The binder covers a shallow, mostly greasy patch on the target, where neighbouring strands run into a loop. A helix rim carrying both acidic and basic side chains borders the patch, and proline-containing loops lie to one side. The target is annotated as a bacterial calcium-binding protein, and the sequence used may be only one domain of it. The binder is a nanobody, a single antibody domain that makes most of its contacts through three loops, CDR1, CDR2 and CDR3.

Target sequence: MARRVDQGKTRRAHTGPKRLSTRQLNELVEDAILDAHDESEQRVGFHAVLEEHLAVPFTTTILGMSVEVEGVDFNDAEEIVAICRRGRHRQLISLADLPLPSPPPRGWEWVQAYRHWIRGGR

Starting binder sequence: EVQLVESGGGLVQPGGSLRLSCAASGRTSNIIAMAWFRQAPGQEREFVAGIFPRDGTTLYADSVRGRFTNSRDNSKNTLYLQMNSLRAEDTAVYYCAAWAYDEDNDGYDSEDNYYWGQGTLVTVSS

The two are predicted to dock like this:
């Protein structure tokens, strides 16, 4: 018997994680900045949760090119950066600017919380 | 709601140089990355060079590294591609592209994040 065409197939193939509500994002932010007394300590808090929870390595696409994210780091400007490799080249790219892959790595919700916090603080 | 307009294409001899420009307008504050792509007749479109405007990080395809330079004029929302030591295989239509944040995607890569210009032709021939 021939299989019928599924109308859901016309939906674009966005298979990323479920979206987090503002409440969910705020709860993650509160957890990441727990006991922080200023913005600098808050950034350290986010770095710590990302180091703990974001599964690396993972691959993502930036402008049509695949790169491997090997970890996160904290630069001199107190920004969280992704340590990215493409072949023999290593680059640091702001974690706020890095597109998440589909499907996303474990710990992706902390990346979204970090982005939420930066946008709200700016 | 981002618009991209390329210019600077033309006919050049092998070994020559061209400088392409891509002017961005509209809601440019949402732009996270910009890039050049190219497509030769009968070929798939390929990445050439990209930039993350916030920190100036640049990326290059291996085929153009050392010959092409991507740069941006911070005051004009304009991306440049300086192409040196041009070869016949660089002949293509060059497209400017931008990846822009979309609140519905929260930064996930999808078709809705991409904006394209109409292209500018570069012909390398003697």
């Amino acid at each position: 018997m021939a299989r019928r065409v599924d109308q859901g197939k016309t939906r674009r193939a966005h298979t990323g994680p479920k979206r987090l509500s503002t409440r969910q994002l705020n709860e993650l932010v509160e957890d990441a900045i727990l006991d922080a007394h200023d913005e600098s300590e808050q950034r350290v808090g986010f770095h710590a949760v990302l180091e703990e929870h974001l599964a690396v390595p993972f691959t993502t696409t930036i402008l049509g090119m695949s790169v491997e994210v090997e970890g996160v780091d904290f630069n001199d400007a107190e920004e969280i950066v992704a340590i990215c490799r493409r072949g023999r080249h290593r680059q640091l790219i702001s974690l706020a600017d890095l597109p998440l892959p589909s499907p996303p790595p474990r710990g992706w919700e902390w990346v979204q919380a970090y982005r939420h916090w930066i946008r709200g603080g700016r | 709601e981002v618009q991209l307009v390329e210019s600077g294409g033309g006919l050049v001899q092998p070994g020559g140089s061209l400088r392409l420009s891509c002017a961005a307008s509209g809601r440019t504050s949402n732009i996270i990355a910009m890039a050049w792509f190219r497509q030769a007749p009968g070929q798939e479109r390929e990445f050439v060079a990209g930039i993350f405007p916030r920190d100036g990080t640049t990326l290059y395809a291996d085929s153009v590294r050392g010959r092409f330079t991507n740069s941006r004029d911070n005051s004009k929302n304009t991306l440049y591609l300086q192409m040196n030591s041009l070869r016949a295989e660089d002949t293509a239509v060059y497209y400017c592209a931008a990846w822009a944040y979309d609140e519905d995607n929260d930064g996930y890569d999808s078709e809705d994040n991409y904006y394209w210009g109409q292209g500018t032709l570069v012909t390398v021939s003697s």

Residues were numbered sequentially along each chain, not by an antibody scheme. Nothing here was measured: the structures were computed predictions, and each mutation's effect was judged from the modelled interface.

In the starting model, binder residues A33, A35 and F47 met target L63, with F47 also reaching target M65. F52 in CDR2 lay against target I62, I93 and D97. Beside it, R54 formed a salt bridge with target D97, while D55 sat uncomfortably near that same acid. In CDR3, W99 rested on target P99, Y101 on target R119, and Y108 on target P17, L100 and P104. This design was the first parent.

**Candidate 1: A33→S and F52→L**

Given A33→S and F52→L, the variant was expected to fall short of the parent in binding the target. A33, in CDR1, touched target L63 before and after the change. In CDR2, L52 kept target I62 and I93 but lost F52's contact with target D97. The pose also shifted, and R54 gave up its salt bridge with D97. A likely reason is that leucine, smaller and not aromatic, filled this site less well than phenylalanine. The parent was unchanged.

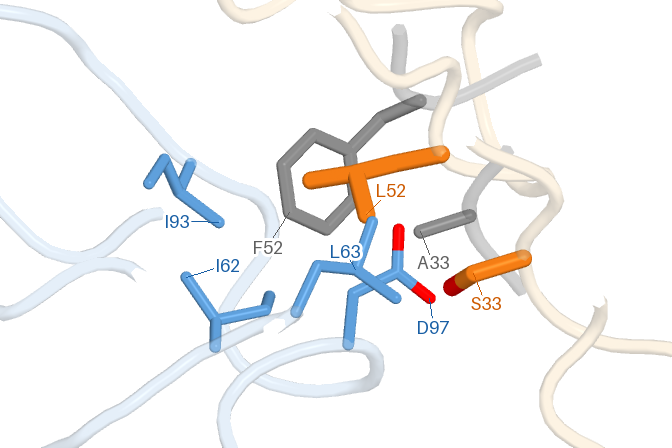
Close-up of F52→L and A33→S, with the old side chains gray, the new ones orange and target residues I62, L63, I93 and D97 blue. Only one of the repeated predictions is pictured each time, with dashes for its possible hydrogen bonds; the text follows the consensus of the predictions, so the two can differ.

**Candidate 2: G50→D and R54→Y**

When introduced into this binder, G50→D and R54→Y were predicted to have about no net effect on binding to the target. Both positions are in CDR2. G50 had only grazed target L63, whereas D50 formed a salt bridge with target R86. R54 lost its salt bridge with target D97, but Y54 hydrogen-bonded to target N75 and E79 and lay against V81 and S94. The new polar contacts plausibly offset the lost charge pair. With no gain predicted, neither mutation was carried forward.

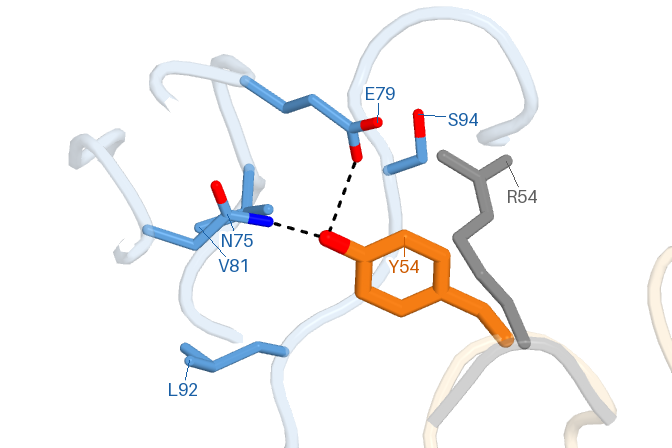
Close-up of R54→Y, the old binder laid onto the new pose, with target residues N75, E79, V81, L92 and S94.

**Candidate 3: F52→S and G107→K**

Binding of this binder to the target, given F52→S and G107→K, was predicted to drop sharply. In the parent, F52 covered target I62, I93 and D97, while G107 in CDR3 shared a backbone-to-backbone hydrogen bond with target L100. The variant could not be placed with confidence, so its new contacts could not be read. Serine is small and polar, and probably could not replace the phenylalanine's greasy surface. The share of the loss due to lysine remained unknown. The parent stayed as it was.

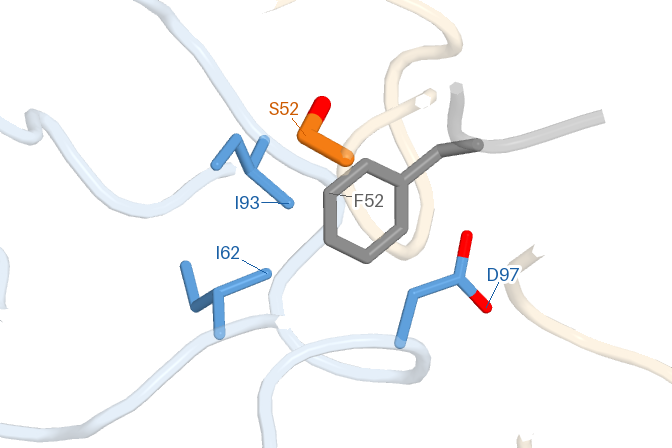
Close-up of F52→S, the variant laid onto the earlier design's pose, with target residues I62, I93 and D97.

**Candidate 4: I51→M and D104→H**

Given I51→M and D104→H, the variant was expected to fall short of the parent in binding the target. I51, in CDR2, had only grazed target L63, and D104, in CDR3, had only grazed target R19. Neither replacement held a lasting contact, and the pose shifted. Exchanging an acid for histidine would remove any mild attraction to R19, but contacts this slight do not really explain the result. Both mutations were dropped.

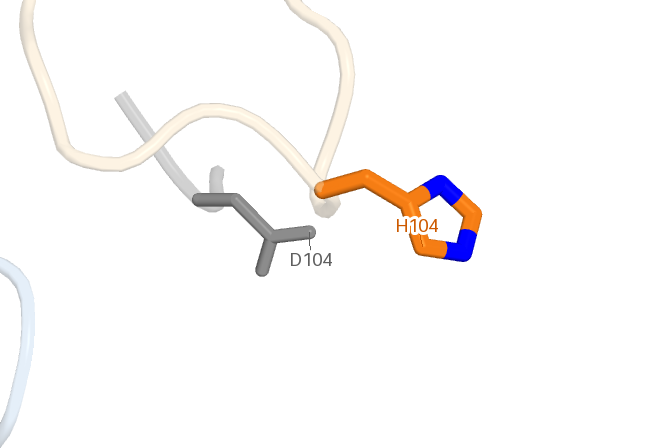
Close-up of D104→H, the old binder laid onto the new pose, with no target residue close enough to be drawn.

**Candidate 5: T57→I and Y108→R**

When introduced into this binder, T57→I and Y108→R were predicted to impair binding to the target. T57, in CDR2, had rested on target Q91. Y108, in CDR3, had covered target P17, L100 and P104. The model did not settle on a trustworthy placement for the variant, leaving the fate of both sites unclear. One plausible cost was trading an aromatic ring for a charged chain beside prolines and a leucine. The parent again kept its original sequence.

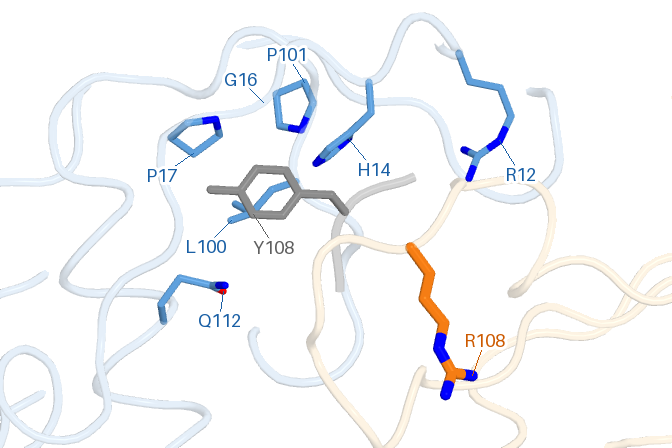
Close-up of Y108→R, the variant laid onto the earlier design's pose, with target residues R12, H14, G16, P17, L100, P101 and Q112.

**Candidate 6: G107→S and Y108→D**

Binding of this binder to the target, given G107→S and Y108→D, was predicted to rise. Both mutations lie in CDR3. G107 lost its backbone hydrogen bond with target L100, and S107 made only light contact with target S102. Y108 gave up P17, L100 and P104, but D108 formed a salt bridge with target R115, hydrogen-bonded to the backbone of L100 and rested on P99. Placing an acid near a basic residue probably helped, though the two mutations were not tested apart. Both were carried forward in the new parent.

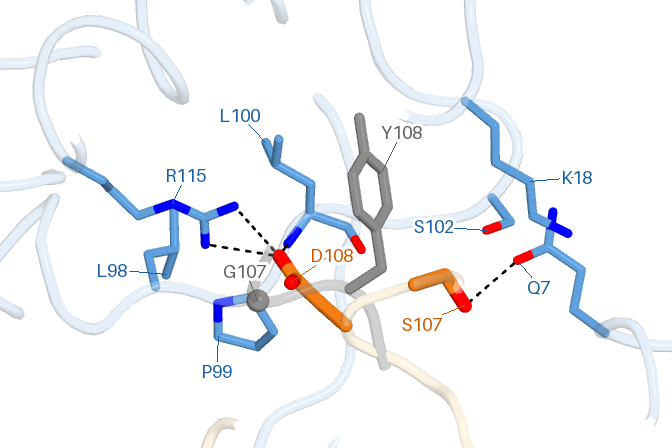
Close-up of Y108→D and G107→S, with target residues Q7, K18, L98, P99, L100, S102 and R115.

**Candidate 7: F52→L and L59→Y**

Given F52→L and L59→Y, the variant was expected to fall far short of the parent in binding the target. Both residues are in CDR2. In the new parent, F52 lay against target I93 and D97, and L59 against target Q91 and I93. No reliable pose emerged for the variant, so the replacement contacts were unknown. The paired changes altered both size and shape around I93, which may have disturbed the packing there. Neither mutation was kept.

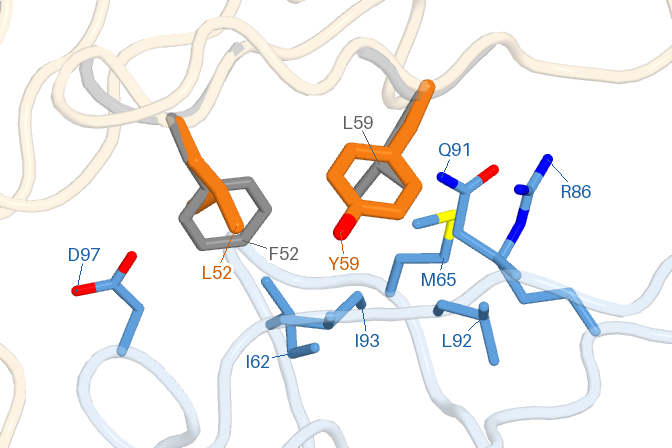
Close-up of L59→Y and F52→L, the variant laid onto the earlier design's pose, with target residues I62, M65, R86, Q91, L92, I93 and D97.

**Candidate 8: D104→Y and D109→R**

When introduced into this binder, D104→Y and D109→R were predicted to impair binding to the target. In CDR3, D104 had made slight contact with target R19, and Y104 found no lasting partner. D109 had hydrogen-bonded to target S102, while R109 only brushed L100. The pose shifted, and the backbone hydrogen bond from E103 to target R19 disappeared. Replacing two acids near a basic stretch of the target probably weakened the charge match. The parent was unchanged.

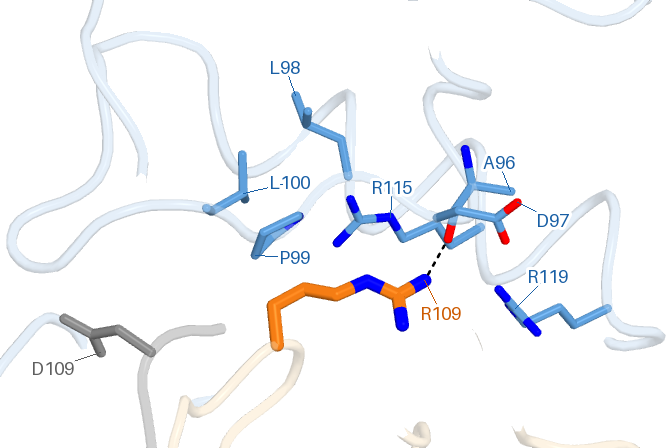
Close-up of D109→R, the old binder laid onto the new pose, with target residues A96, D97, L98, P99, L100, R115 and R119.

**Candidate 9: I32→Q and W99→D**

Binding of this binder to the target, given I32→Q and W99→D, was predicted to stay about level. I32, in CDR1, had packed on target D97; Q32 touched D97 and R119 only lightly. W99, in CDR3, had rested on target P99, and D99 held no steady contact. The pose shifted, costing A35 its contact with L63 and D108 its contact with P99. In return, backbone hydrogen bonds formed from D112 to target R12 and from Y114 to target T10. These gains may have balanced the losses. The parent was retained.

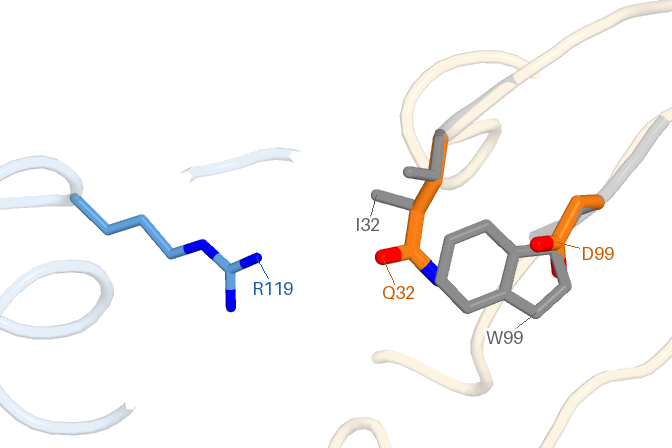
Close-up of W99→D and I32→Q, the old binder laid onto the new pose, with target residue R119.

**Candidate 10: A33→P and R54→N**

Given A33→P and R54→N, the variant was expected to fall far short of the parent in binding the target. A33, in CDR1, had sat on target L63. R54, in CDR2, had formed salt bridges with target E79 and D97 and a hydrogen bond with S94. The variant's placement was too uncertain to interpret. Asparagine is neutral, so it could not have replaced arginine's charge pairing with two acids, although the proline may also have contributed. Both mutations were dropped.

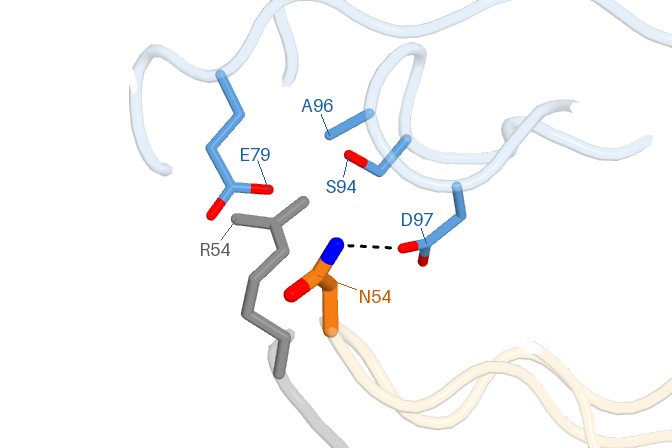
Close-up of R54→N, with target residues E79, S94, A96 and D97.

**Candidate 11: D106→Y and S107→D**

When introduced into this binder, D106→Y and S107→D were predicted to impair binding to the target. In CDR3, D106 had lain along target K18, whereas Y106 moved onto R19. S107 had touched target S102 lightly, and D107 did little more, brushing L100 and S102. As the pose shifted, D108 lost its hydrogen bond to the backbone of L100, and D109 lost its bond with S102. Removing the negative charge at 106 near basic residues may have been part of the cost. The parent stayed in place.

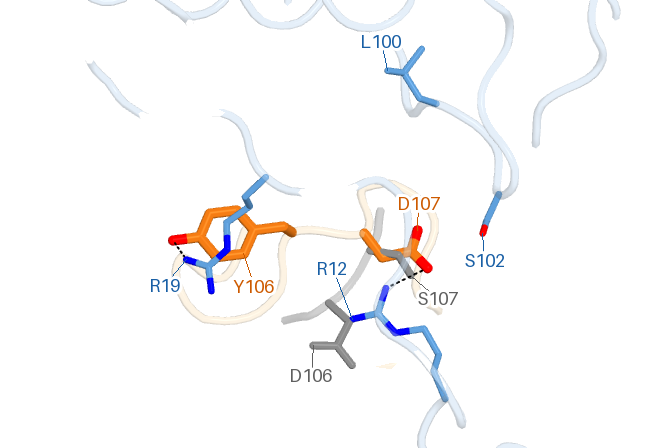
Close-up of D106→Y and S107→D, the old binder laid onto the new pose, with target residues R12, R19, L100 and S102.

**Candidate 12: D55→E and D106→Y**

Binding of this binder to the target, given D55→E and D106→Y, was predicted to drop. D55, in CDR2, had sat near target E79 and D97, like charges all. E55 reached N75, I93 and S94 but remained close to E79, so some repulsion probably persisted. In CDR3, Y106 left K18 and covered target P17, L100, P104 and Q112. Meanwhile, D108 lost its contacts with P99 and the backbone of L100. The contacts gained were numerous, so the contact list alone does not account for the fall. Neither mutation was carried forward.

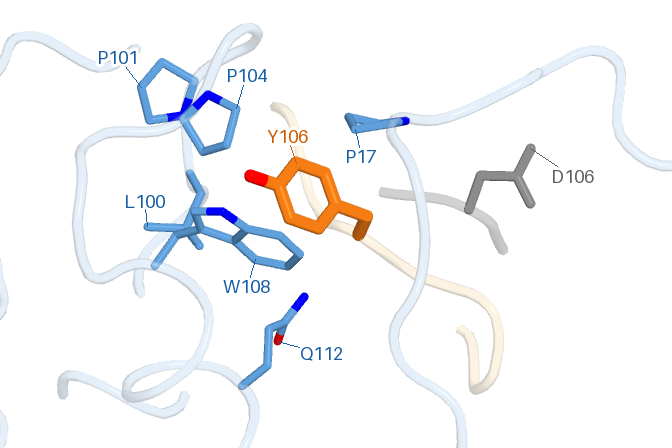
Close-up of D106→Y, the old binder laid onto the new pose, with target residues P17, L100, P101, P104, W108 and Q112.

**Candidate 13: I32→V and T58→I**

Given I32→V and T58→I, the variant was expected to fall far short of the parent in binding the target. V32, in CDR1, still rested on target D97. T58, in CDR2, had barely met target Q91, and I58 lost even that. The pose shifted, R54 lost its salt bridge with E79, and L59 came away from Q91. The weakened charge pairing probably mattered, but these modest local changes do not fully explain so large a fall. The parent was unchanged.

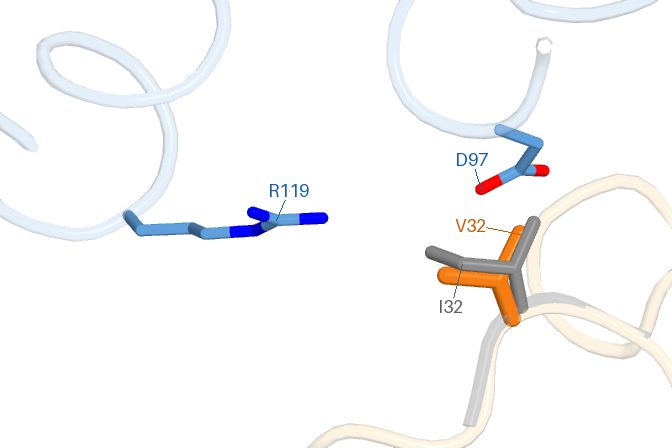
Close-up of I32→V, the old binder laid onto the new pose, with target residues D97 and R119.

**Candidate 14: D104→T and N105→D**

When introduced into this binder, D104→T and N105→D were predicted to impair binding to the target. Both CDR3 residues had only grazed target R19, and neither replacement kept a steady contact. The pose shifted: E103 lost its backbone hydrogen bond to R19, and D108 lost its contacts with P99 and L100. Y115 and W116 gained contacts with target K9 and T10, respectively. The negative charge had merely moved one position along, so charge alone offers no clear explanation. Both mutations were dropped.

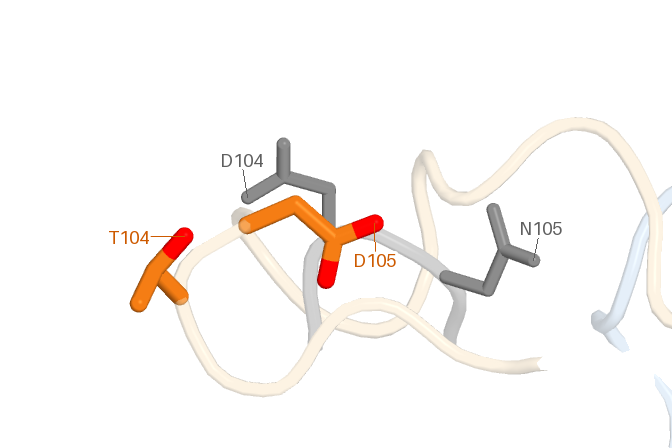
Close-up of N105→D and D104→T, the old binder laid onto the new pose, with no target residue close enough to be drawn.

**Candidate 15: F52→R and R54→L**

Binding of this binder to the target, given F52→R and R54→L, was predicted to drop sharply. In CDR2, F52 had covered target I93 and D97, while R54 had paired with target E79 and D97 and hydrogen-bonded to S94. The variant had no dependable pose. The mutations put a charge where the greasy ring had been and a greasy chain where the charge had been, a poor match for both surroundings. Their separate effects could not be told apart. The parent kept both original residues.

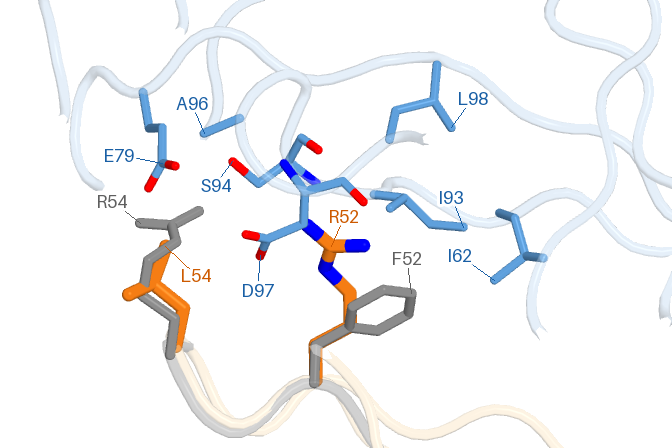
Close-up of F52→R and R54→L, the variant laid onto the earlier design's pose, with target residues I62, E79, I93, S94, A96, D97 and L98.

**Candidate 16: D55→I and D109→G**

Given D55→I and D109→G, the variant was expected to surpass the parent in binding the target. In CDR2, D55 had faced target E79 and D97, both acids. I55 instead packed against E79, L92, I93 and S94. In CDR3, D109 lost its hydrogen bond with target S102, and G109 only skimmed P99. Relief of like-charge repulsion, together with new greasy contact, probably favored I55, although glycine's share was not isolated. Both mutations were carried forward in the new parent.

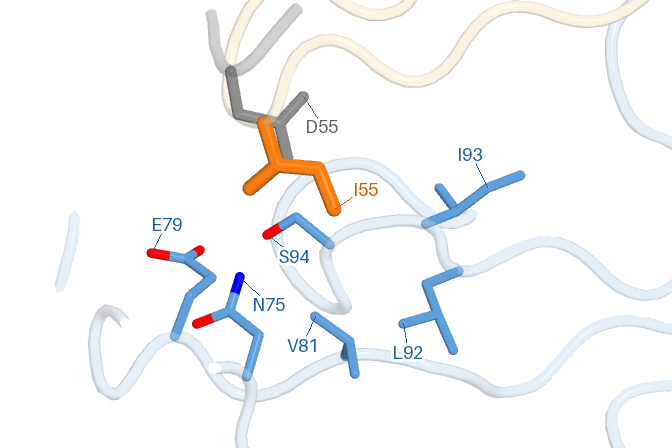
Close-up of D55→I, with target residues N75, E79, V81, L92, I93 and S94.

**Candidate 17: I32→P and Y114→F**

When introduced into this binder, I32→P and Y114→F were predicted to improve binding to the target. P32, in CDR1, kept I32's contact with target D97. In CDR3, Y114 had only skimmed target T10, L63 and G64, while F114 settled onto L63. The pose shifted, A33 regained L63, and D106 formed a salt bridge with target R115, although D102 lost one with R11. Phenylalanine, lacking tyrosine's polar hydroxyl, probably suited the greasy L63 better. The effect of proline was not separated. Both mutations entered the parent.

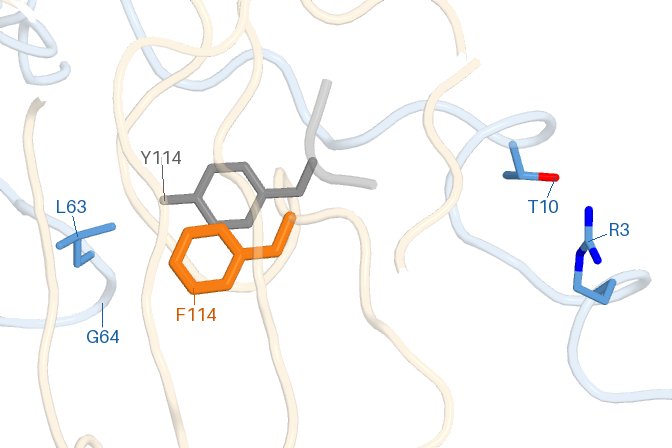
Close-up of Y114→F, with target residues R3, T10, L63 and G64.

**Candidate 18: D108→Q and Y115→Q**

Binding of this binder to the target, given D108→Q and Y115→Q, was predicted to drop. In this parent, D108 had only light contacts with target T15, G16, P99 and L100, and Q108 kept most of them. Y115, also in CDR3, had rested on target G8; Q115 held no steady contact. The pose shifted, and G109 lost its backbone hydrogen bond with L63. Loss of the tyrosine's broad aromatic surface may have contributed. The parent was left unchanged.

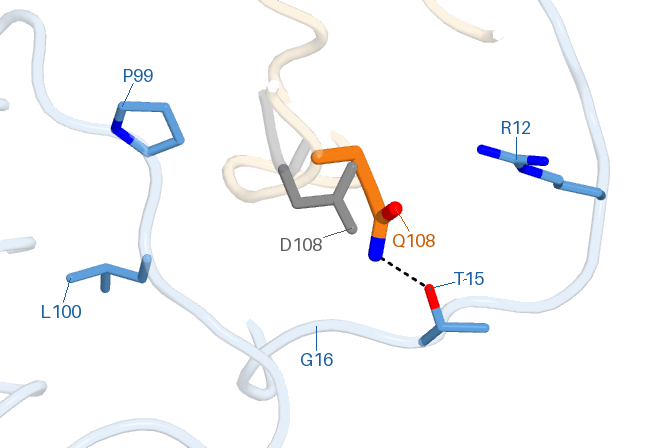
Close-up of D108→Q, with target residues R12, T15, G16, P99 and L100.

**The best design and what the target wants**

The overall best was the parent from candidate 17. It carried G107→S, Y108→D, D55→I, D109→G, I32→P and Y114→F, and was predicted to bind far better than the starting design.

Final binder sequence: EVQLVESGGGLVQPGGSLRLSCAASGRTSNIPAMAWFRQAPGQEREFVAGIFPRIGTTLYADSVRGRFTNSRDNSKNTLYLQMNSLRAEDTAVYYCAAWAYDEDNDSDGSEDNFYWGQGTLVTVSS

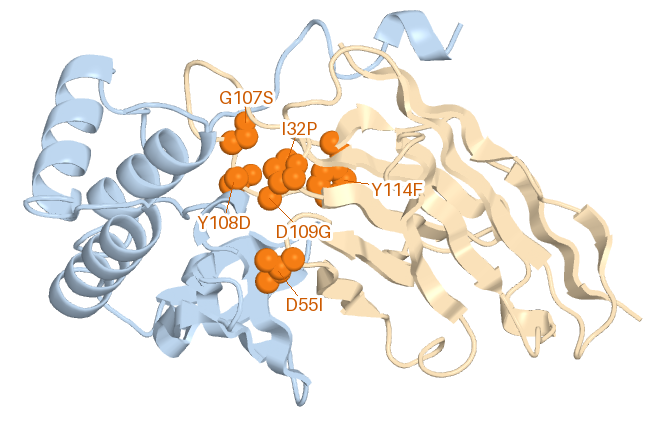
The whole final complex, with the target pale blue, the binder pale orange and the side chains that differ from the start shown as orange spheres.

The predictions favor a greasy, aromatic anchor at binder position 52. In the final model, F52 covered target I62, L63, I93 and D97. Leucine, serine and arginine all accompanied predicted losses there, though always with a second mutation. Around target L63, small A33 and A35 sat beside the aromatic rings of F47 and F114. Serine or proline at 33 came with predicted losses, again in pairs.

At the acidic rim, position 54 favors a side chain that can engage target D97 or its polar neighbours. Arginine did so through charge. Tyrosine found other partners without a predicted net loss, while asparagine and leucine appeared in variants that fell far behind. Position 55 favors a greasy side chain over an acid: I55 met target L92 and I93, whereas aspartate and glutamate stayed near target E79.

Facing the basic residues, CDR3 favors retaining D106, which paired with target R115 in the final model; both variants with tyrosine there were predicted to be worse. D108 is a more tentative preference, because its direct contacts had become slight by the end. Position 109 tolerated glycine better than arginine, and position 107 favored serine over the lysine and aspartate tried, all in paired tests.

Position 32 resists a simple rule: proline, valine and glutamine had very different predicted outcomes, each with a partner mutation. W99 contacted target P99 and D97 in the final model, yet one variant without it was predicted to hold level. The clearest things to avoid are losing the ring at 52, placing an acid at 55 beside the target's own acids, and removing the acid at 106.